The target was a streptococcal cell wall protein, or one domain of it: MNIPATGTFYFTRDTDIKKEPKEDLKPTFVFGKGDHVIYDKVLTADGRTWLSYMTMSGARRYVNIA

The starting binder was an antibody Fv: VH: EVQLVESGGGLVQPGGSLRLSCAASEITDENPDERWVRQAPGKGLEWVSDIHDDDDIQYADSVKGRFSISRDNSKNTMYLQMSDLRAEDTAVYYCAREVLRNRQPEWVWGQGTTVTVSS VL: DIQMTQSPASLSASVGDRVTISCQASQDINRFLNWYQHKPGRAPKLLIFDSSRLQTGVPSRFSGSGSGTHFTLTISSLQPEDIATYYCLQISSSTKTFGGGTKVEIK

The two are predicted to dock like this:
Amino acid sequence: MNIPATGTFYFTRDTDIKKEPKEDLKPTFVFGKGDHVIYDKVLTADGRTWLSYMTMSGARRYVNIA
Amino acid sequence: EVQLVESGGGLVQPGGSLRLSCAASEITDENPDERWVRQAPGKGLEWVSDIHDDDDIQYADSVKGRFSISRDNSKNTMYLQMSDLRAEDTAVYYCAREVLRNRQPEWVWGQGTTVTVSS
Amino acid sequence: DIQMTQSPASLSASVGDRVTISCQASQDINRFLNWYQHKPGRAPKLLIFDSSRLQTGVPSRFSGSGSGTHFTLTISSLQPEDIATYYCLQISSSTKTFGGGTKVEIK
């Protein structure tokens, strides 16, 4: 799997936004299908691949993409 | 449309305390990011505090240990508890909230409340 | 804290002029820089986030660029309503920091 370390990701399905890279957390928000995120970090956690980005306020958020 | 109204500003003596409120006109659906920014007379903008969640709060070094940000979701209101106030805390205080409009985040700001710390 | 040095402190330009304001960070802040417009007696207004992304409803004559430590805000054709003080804000660290501001006036 070759995901750039930073970039723009376009969501193909509704995708939960988490405060930590953990599957069992309640999401804070949801990206809809067709939304995008400009992320600056990719990591493996909880057996999944996550993208991470900063909100406009400077809070770190995580989305599971695989 | 969400509107924010600050209140609780006024004149207070050095060493005193004051609580600012930031009331939103309607509830947004999520746990919003919220912010206090201030501007002292003749000075630029200064970030004061953010609250992203009950356990995700940040303060400027200049206010750490003296100011406490909190919110009461049942009243749709954010607070800034200010203690041990000093002359340099004199400023207009603005509150702000991140809201979602058409799937885009936007910042909504209040019009400000004035705090004057003077003997 | 990350220090933000903004220049110039003030400028005066004619309607239609291209205006450039710069902001320098004391350390690498990636793209985590916002630009604000502030007019006396009004709340600050977000113009640019993520160093170069235009906030909804902001005129396209505003643009931002930069990453790392050096950032610019450009007004391609200055208008009378653009008289304001402009601030950069870094949100890279847990403690956010404004630049000192740039006051823009029209000749």

The site centred on target Met56 and Ser57, in a loop between strands. Hydrophobic side chains from both antibody chains surrounded Met56, polar heavy-chain residues hydrogen-bonded to Ser57, and heavy-chain aspartates paired with target Lys19 and Arg61. Numbering is sequential along each chain. All structures, and every effect on binding, were computed rather than measured. Each variant was built on and compared with the reference, the best design up to that point.

The first variant had histidine in place of heavy-chain Asp33 and of light-chain Asn30, and leucine in place of light-chain Arg53. Asp33 had bonded to target Thr55, Ser57 and Arg61, Arg53 had rested on target Ile38, and Asn30 had no stable partner. What these edits did was reduce predicted binding. No reliable pose emerged to show which was responsible.

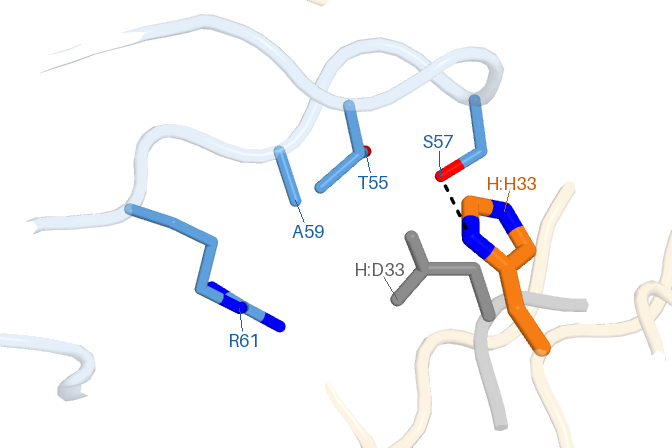
Histidine (orange) in place of heavy-chain Asp33 (gray), with target Thr55, Ser57, Ala59 and Arg61 (blue). Only one of the repeated predictions is pictured each time, with dashes for its possible hydrogen bonds; the text counts only contacts that most of the models share.

Next, valine stood in place of light-chain Ile91, which had touched target Met56, Ser57 and Gly58. The direction of predicted binding was upward, and this variant became the reference. Valine touched only Gly58, while heavy-chain Glu98 gained a hydrogen bond to Ser57 and heavy-chain His52 lost one. The smaller side chain may have let the target loop settle more comfortably.

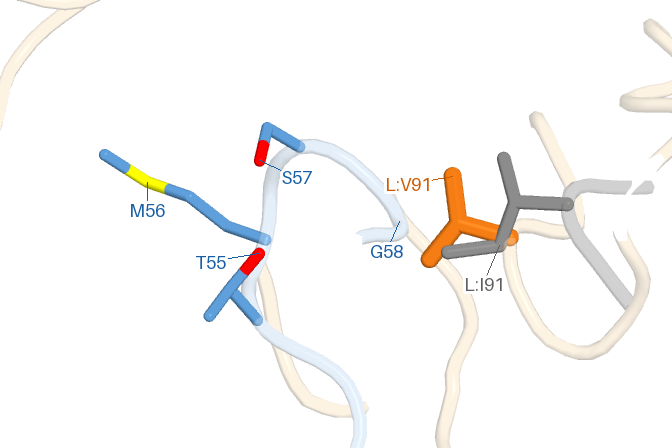
Valine in place of light-chain Ile91, with target Thr55 to Gly58.

Glutamate was then put in place of heavy-chain Trp107, which had lain against target Met56 and Ser57. The binder bearing this edit was predicted to stick better than the reference, and replaced it. Glutamate only grazed Met56, but heavy-chain Glu98 gained a hydrogen bond to the Ser57 backbone. Removing the bulky ring perhaps gave the loop room to approach.

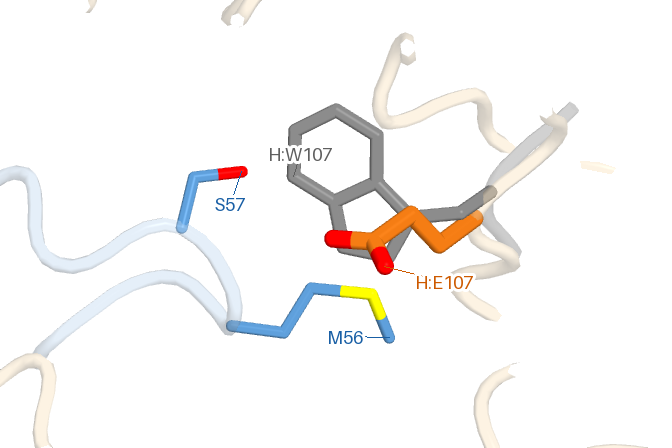
Glutamate in place of heavy-chain Trp107, with target Met56 and Ser57, the old binder overlaid on the new pose.

Another variant combined leucine in place of heavy-chain Asp33, methionine in place of heavy-chain Glu98 and valine in place of light-chain Phe32. Asp33 had bonded to target Thr55 and Arg61, Glu98 to target Met56 and Ser57, and Phe32 had touched target Met54. In this variant, the modelled bond with the target was far weaker than in the reference. The pose was uncertain, though neither hydrophobic replacement for the acids could have supplied their polar bonds.

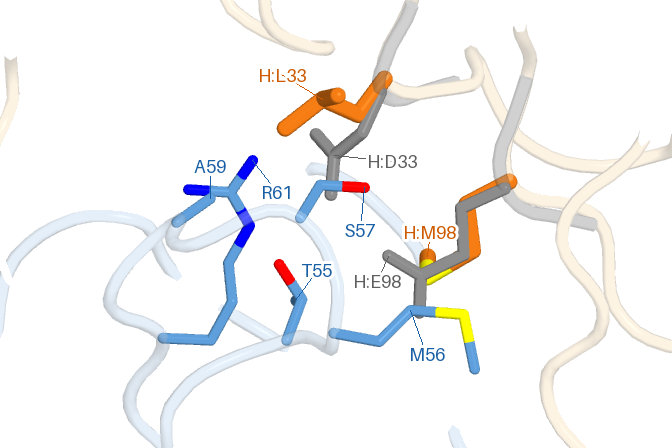
Methionine and leucine in place of heavy-chain Glu98 and Asp33, overlaid on the earlier pose, with target Met56, Ser57 and Arg61.

Glutamate was tried in place of heavy-chain Asp33, the partner of target Thr55, Ser57 and Arg61. Per the model, this edit probably lowered affinity greatly. Glutamate kept the Arg61 salt bridge but hydrogen-bonded to Ser57 instead of Thr55. Since the charge was unchanged, side-chain length appeared to matter.

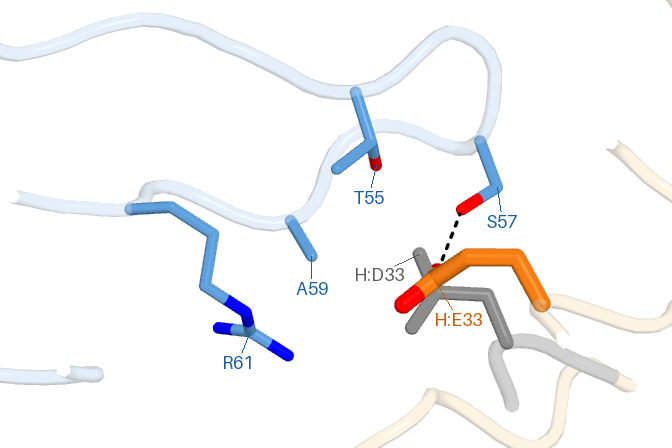
Glutamate in place of heavy-chain Asp33, with target Thr55, Ser57 and Arg61.

The next variant had tyrosine in place of heavy-chain Asp50, valine in place of heavy-chain Arg103 and glycine in place of light-chain Phe32. These had respectively grazed target Ser57, paired with target Asp35 and touched target Met54. As a result of the edits, predicted affinity decreased. The pose shifted, valine met target His36, and neither tyrosine nor glycine found a lasting partner. Losing the salt bridge or the phenyl ring could have contributed.

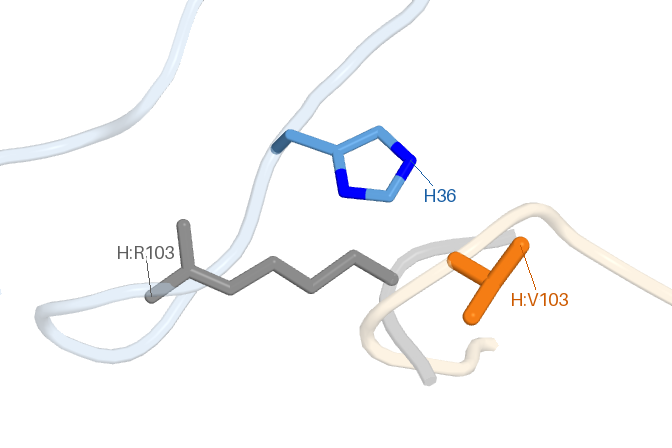
Valine in place of heavy-chain Arg103, with target His36, the old binder overlaid on the new pose.

Glycine in place of light-chain Phe32, the neighbour of target Met54, was then tested alone. What this edit did was sharply reduce predicted binding. Glycine made no stable contact, the binder moved, and heavy-chain Asp33 lost its salt bridge to target Arg61. The ring probably helped hold the pose, although glycine may also have loosened its own loop.

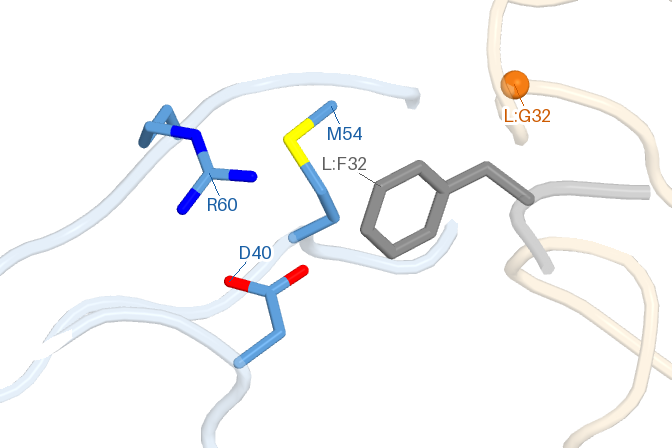
Glycine in place of light-chain Phe32, with target Asp40, Met54 and Arg60.

Glutamine in place of heavy-chain Asp53 came with leucine in place of heavy-chain Glu98 and tyrosine in place of light-chain Phe49. Asp53 had paired with target Lys19, Glu98 had hydrogen-bonded to target Met56 and Ser57, and Phe49 had touched Met56. Predicted binding moved downward. Glutamine reached the backbone of target Thr28, and leucine and tyrosine both lay against Met56. These contacts apparently did not make up for the lost polar bonds.

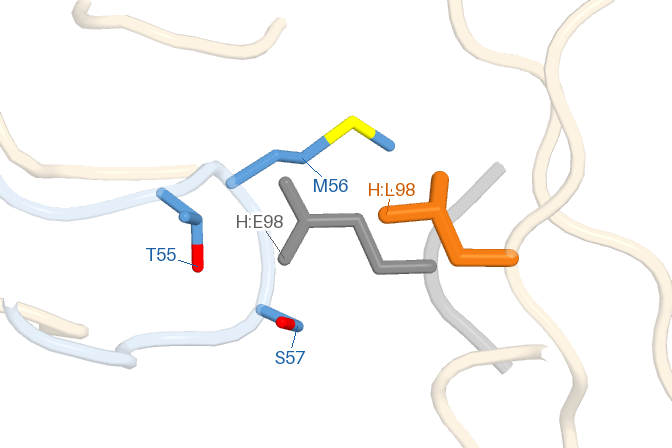
Leucine in place of heavy-chain Glu98, with target Thr55, Met56 and Ser57.

Histidine went in place of light-chain Val91, which in the reference touched target Ser57 and Gly58. The binder bearing it was expected to stick far worse than the reference. Yet histidine added hydrogen bonds to the backbone of target Thr55 and Met56, so the contacts did not explain the loss. Crowding would fit both this result and valine's advantage over isoleucine.

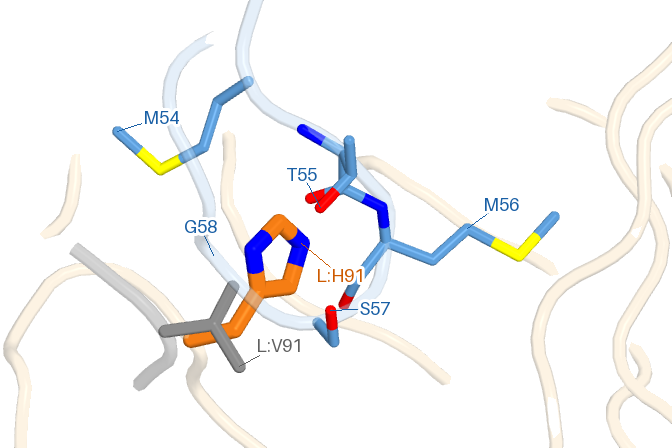
Histidine in place of light-chain Val91, with target Met54 to Gly58.

Tyrosine was put in place of heavy-chain Glu106, which had only brushed target Met56. In this variant, the computed bond with the target was stronger, making it the new reference. Tyrosine was just as peripheral, and the one contact gained, between heavy-chain Arg35 and target Ser57, offered little explanation.

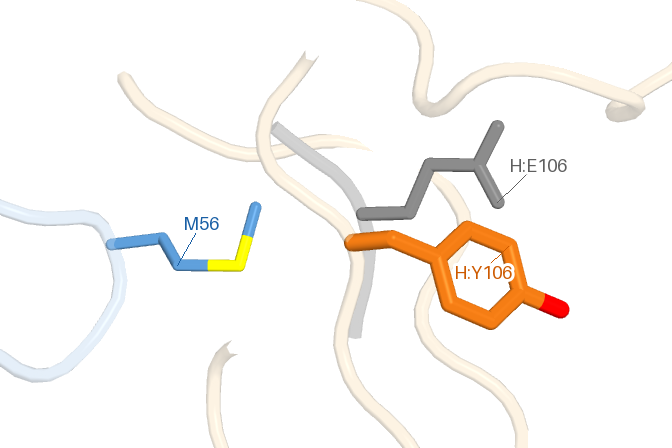
Tyrosine in place of heavy-chain Glu106, with target Met56.

Three heavy-chain edits followed: aspartate in place of Glu30, tyrosine in place of His52 and glutamine in place of Leu100. Glu30 had paired with target Lys26, His52 had touched target Ser57 and Ala59, and Leu100 had touched target Phe29. Per the model, the combination probably lowered affinity. Tyrosine and glutamine kept the old contacts, but the salt bridges to target Lys26 and Lys19 both disappeared, a plausible cost.

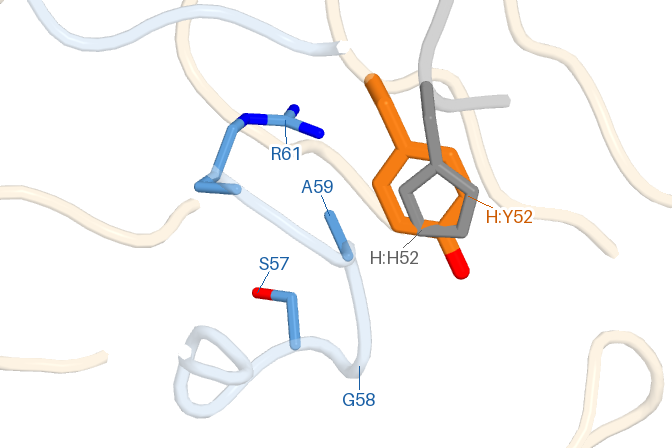
Tyrosine in place of heavy-chain His52, with target Ser57, Gly58, Ala59 and Arg61.

Tyrosine in place of heavy-chain His52 recurred, with arginine in place of heavy-chain Gln104 and tyrosine in place of light-chain Phe32. His52 had touched target Ser57 and Ala59, Phe32 had touched target Asp40 and Met54, and Gln104 had no regular partner. As a result of these edits, modelled affinity decreased. Light-chain Tyr32 added a hydrogen bond to Asp40 and arginine stayed unengaged, while both target lysines again lost their salt bridges. The shared edit at heavy-chain position 52 was a suspect, but was not isolated.

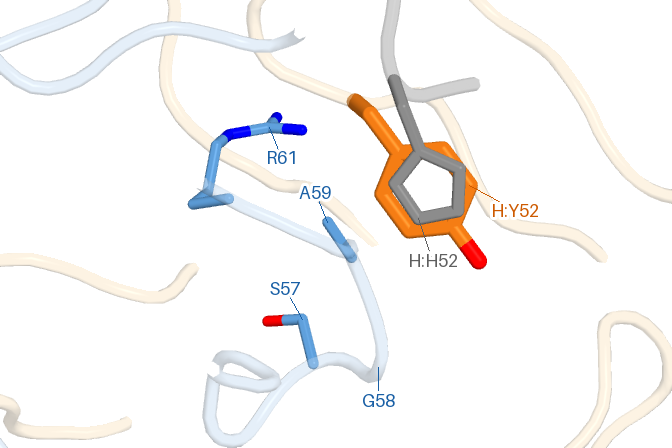
Tyrosine in place of heavy-chain His52, beside target Ser57 to Ala59 and Arg61.

Glutamine in place of heavy-chain Leu100, which lay against target Phe29, was then examined alone. What it did was leave predicted binding about as it was, and the reference stood. Glutamine kept the Phe29 contact, suggesting that this position tolerated a polar group and that the earlier loss involved the accompanying edits.

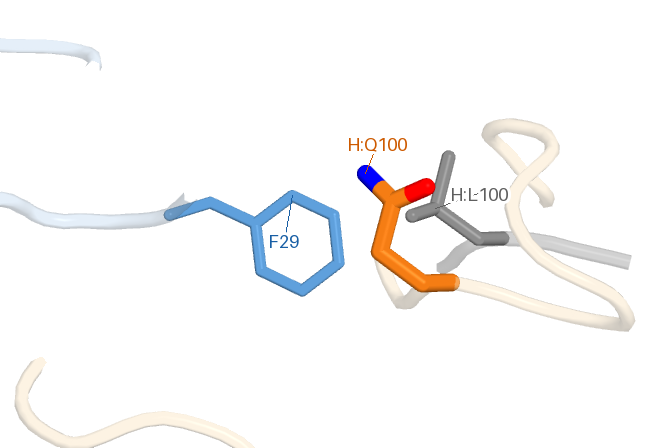
Glutamine in place of heavy-chain Leu100, with target Phe29.

Another variant had threonine in place of heavy-chain Asp50, tyrosine in place of heavy-chain Arg103 and isoleucine in place of light-chain Phe49. These had respectively brushed target Ser57, paired with target Asp35 and touched target Met56. The direction of predicted binding was downward. Threonine had no stable partner, isoleucine retained Met56, and tyrosine met Asp35 without a complementary charge. Heavy-chain Asp33 also lost target Arg61, so weaker charge pairing may have been responsible.

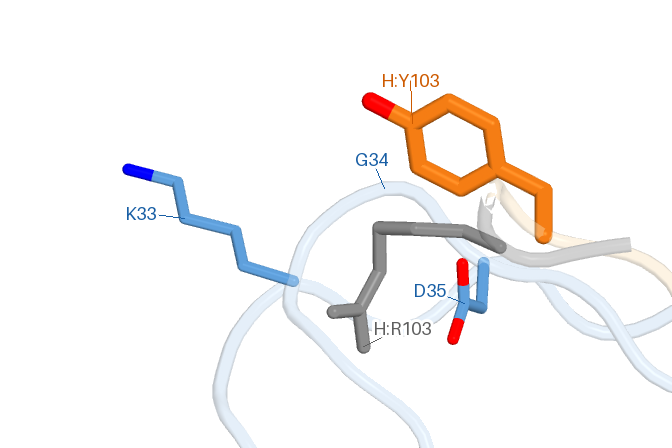
Tyrosine in place of heavy-chain Arg103, with target Lys33 to Asp35, the old binder overlaid on the new pose.

Tryptophan was tried in place of light-chain Asn34, which had hydrogen-bonded to the backbone of target Met56. The binder bearing it was predicted to stick far worse than the reference. No dependable pose was found, but the large ring plausibly broke that bond and obstructed the loop.

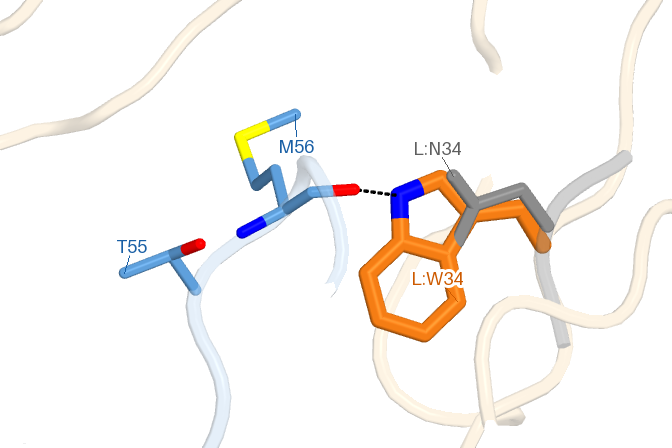
Tryptophan in place of light-chain Asn34, with target Thr55 and Met56.

Glutamine in place of heavy-chain Leu100 was combined with glutamate in place of heavy-chain Tyr106 and tyrosine in place of light-chain Phe32. Leu100 had touched target Phe29, Tyr106 had grazed target Met56, and Phe32 had touched target Asp40 and Met54. In this variant, the modelled bond with the target was stronger than in the reference, and all three edits were kept. The two heavy-chain positions retained their contacts. Light-chain Tyr32 hydrogen-bonded to the backbone of target Ile38 and Asp40 and extended its packing to Ile38 and target Tyr53. Its hydroxyl may have anchored the ring against that strand, but this edit was never tested alone and had also appeared in a losing combination.

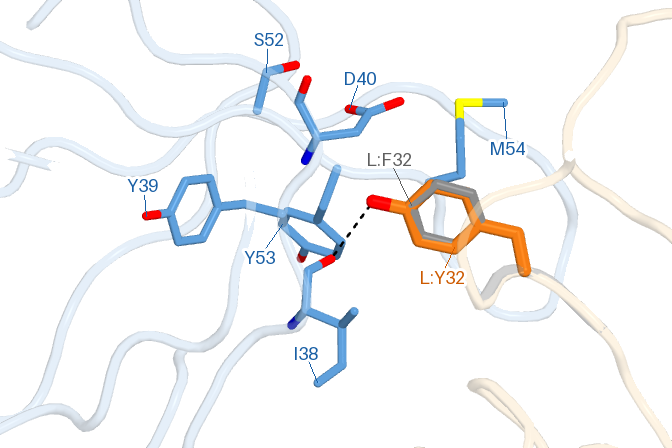
Tyrosine in place of light-chain Phe32, with target Ile38, Asp40, Tyr53 and Met54, the old binder overlaid on the new pose.

This variant was the best overall and was predicted to bind far better than the start. It carried heavy-chain Gln100 and Glu107 and light-chain Tyr32 and Val91, and its interface was modelled with confidence.

Its sequence was: VH: EVQLVESGGGLVQPGGSLRLSCAASEITDENPDERWVRQAPGKGLEWVSDIHDDDDIQYADSVKGRFSISRDNSKNTMYLQMSDLRAEDTAVYYCAREVQRNRQPEEVWGQGTTVTVSS VL: DIQMTQSPASLSASVGDRVTISCQASQDINRYLNWYQHKPGRAPKLLIFDSSRLQTGVPSRFSGSGSGTHFTLTISSLQPEDIATYYCLQVSSSTKTFGGGTKVEIK

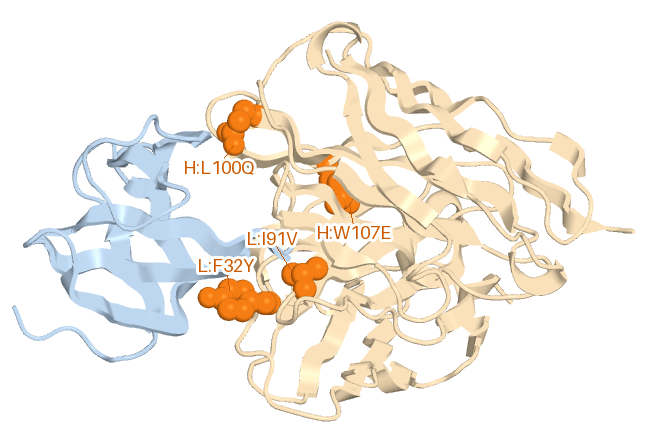
The final complex, with the target pale blue, the binder pale orange and side chains differing from the start as orange spheres.

The predictions favored a binder that enclosed the target Met56 to Gly58 loop without crowding it. Light-chain Leu46 and Phe49 and heavy-chain Pro105 supplied hydrophobic packing, while light-chain Asn34 and heavy-chain Arg35 and Glu98 supplied hydrogen bonds. Nearby, they favored a small valine at light-chain position 91 and glutamate over tryptophan at heavy-chain position 107. On the flanks, they favored a short acid at heavy-chain position 33, facing target Arg61, and an aromatic ring at light-chain position 32, against target Met54. Heavy-chain position 100 accepted either leucine or glutamine.

The predictions argued against bulk at light-chain positions 34 and 91, glycine at light-chain position 32 and a longer acid at heavy-chain position 33. Less certainly, since those edits came in groups, they disfavored replacing heavy-chain His52 or removing the charges of heavy-chain Asp53, Glu98 and Arg103.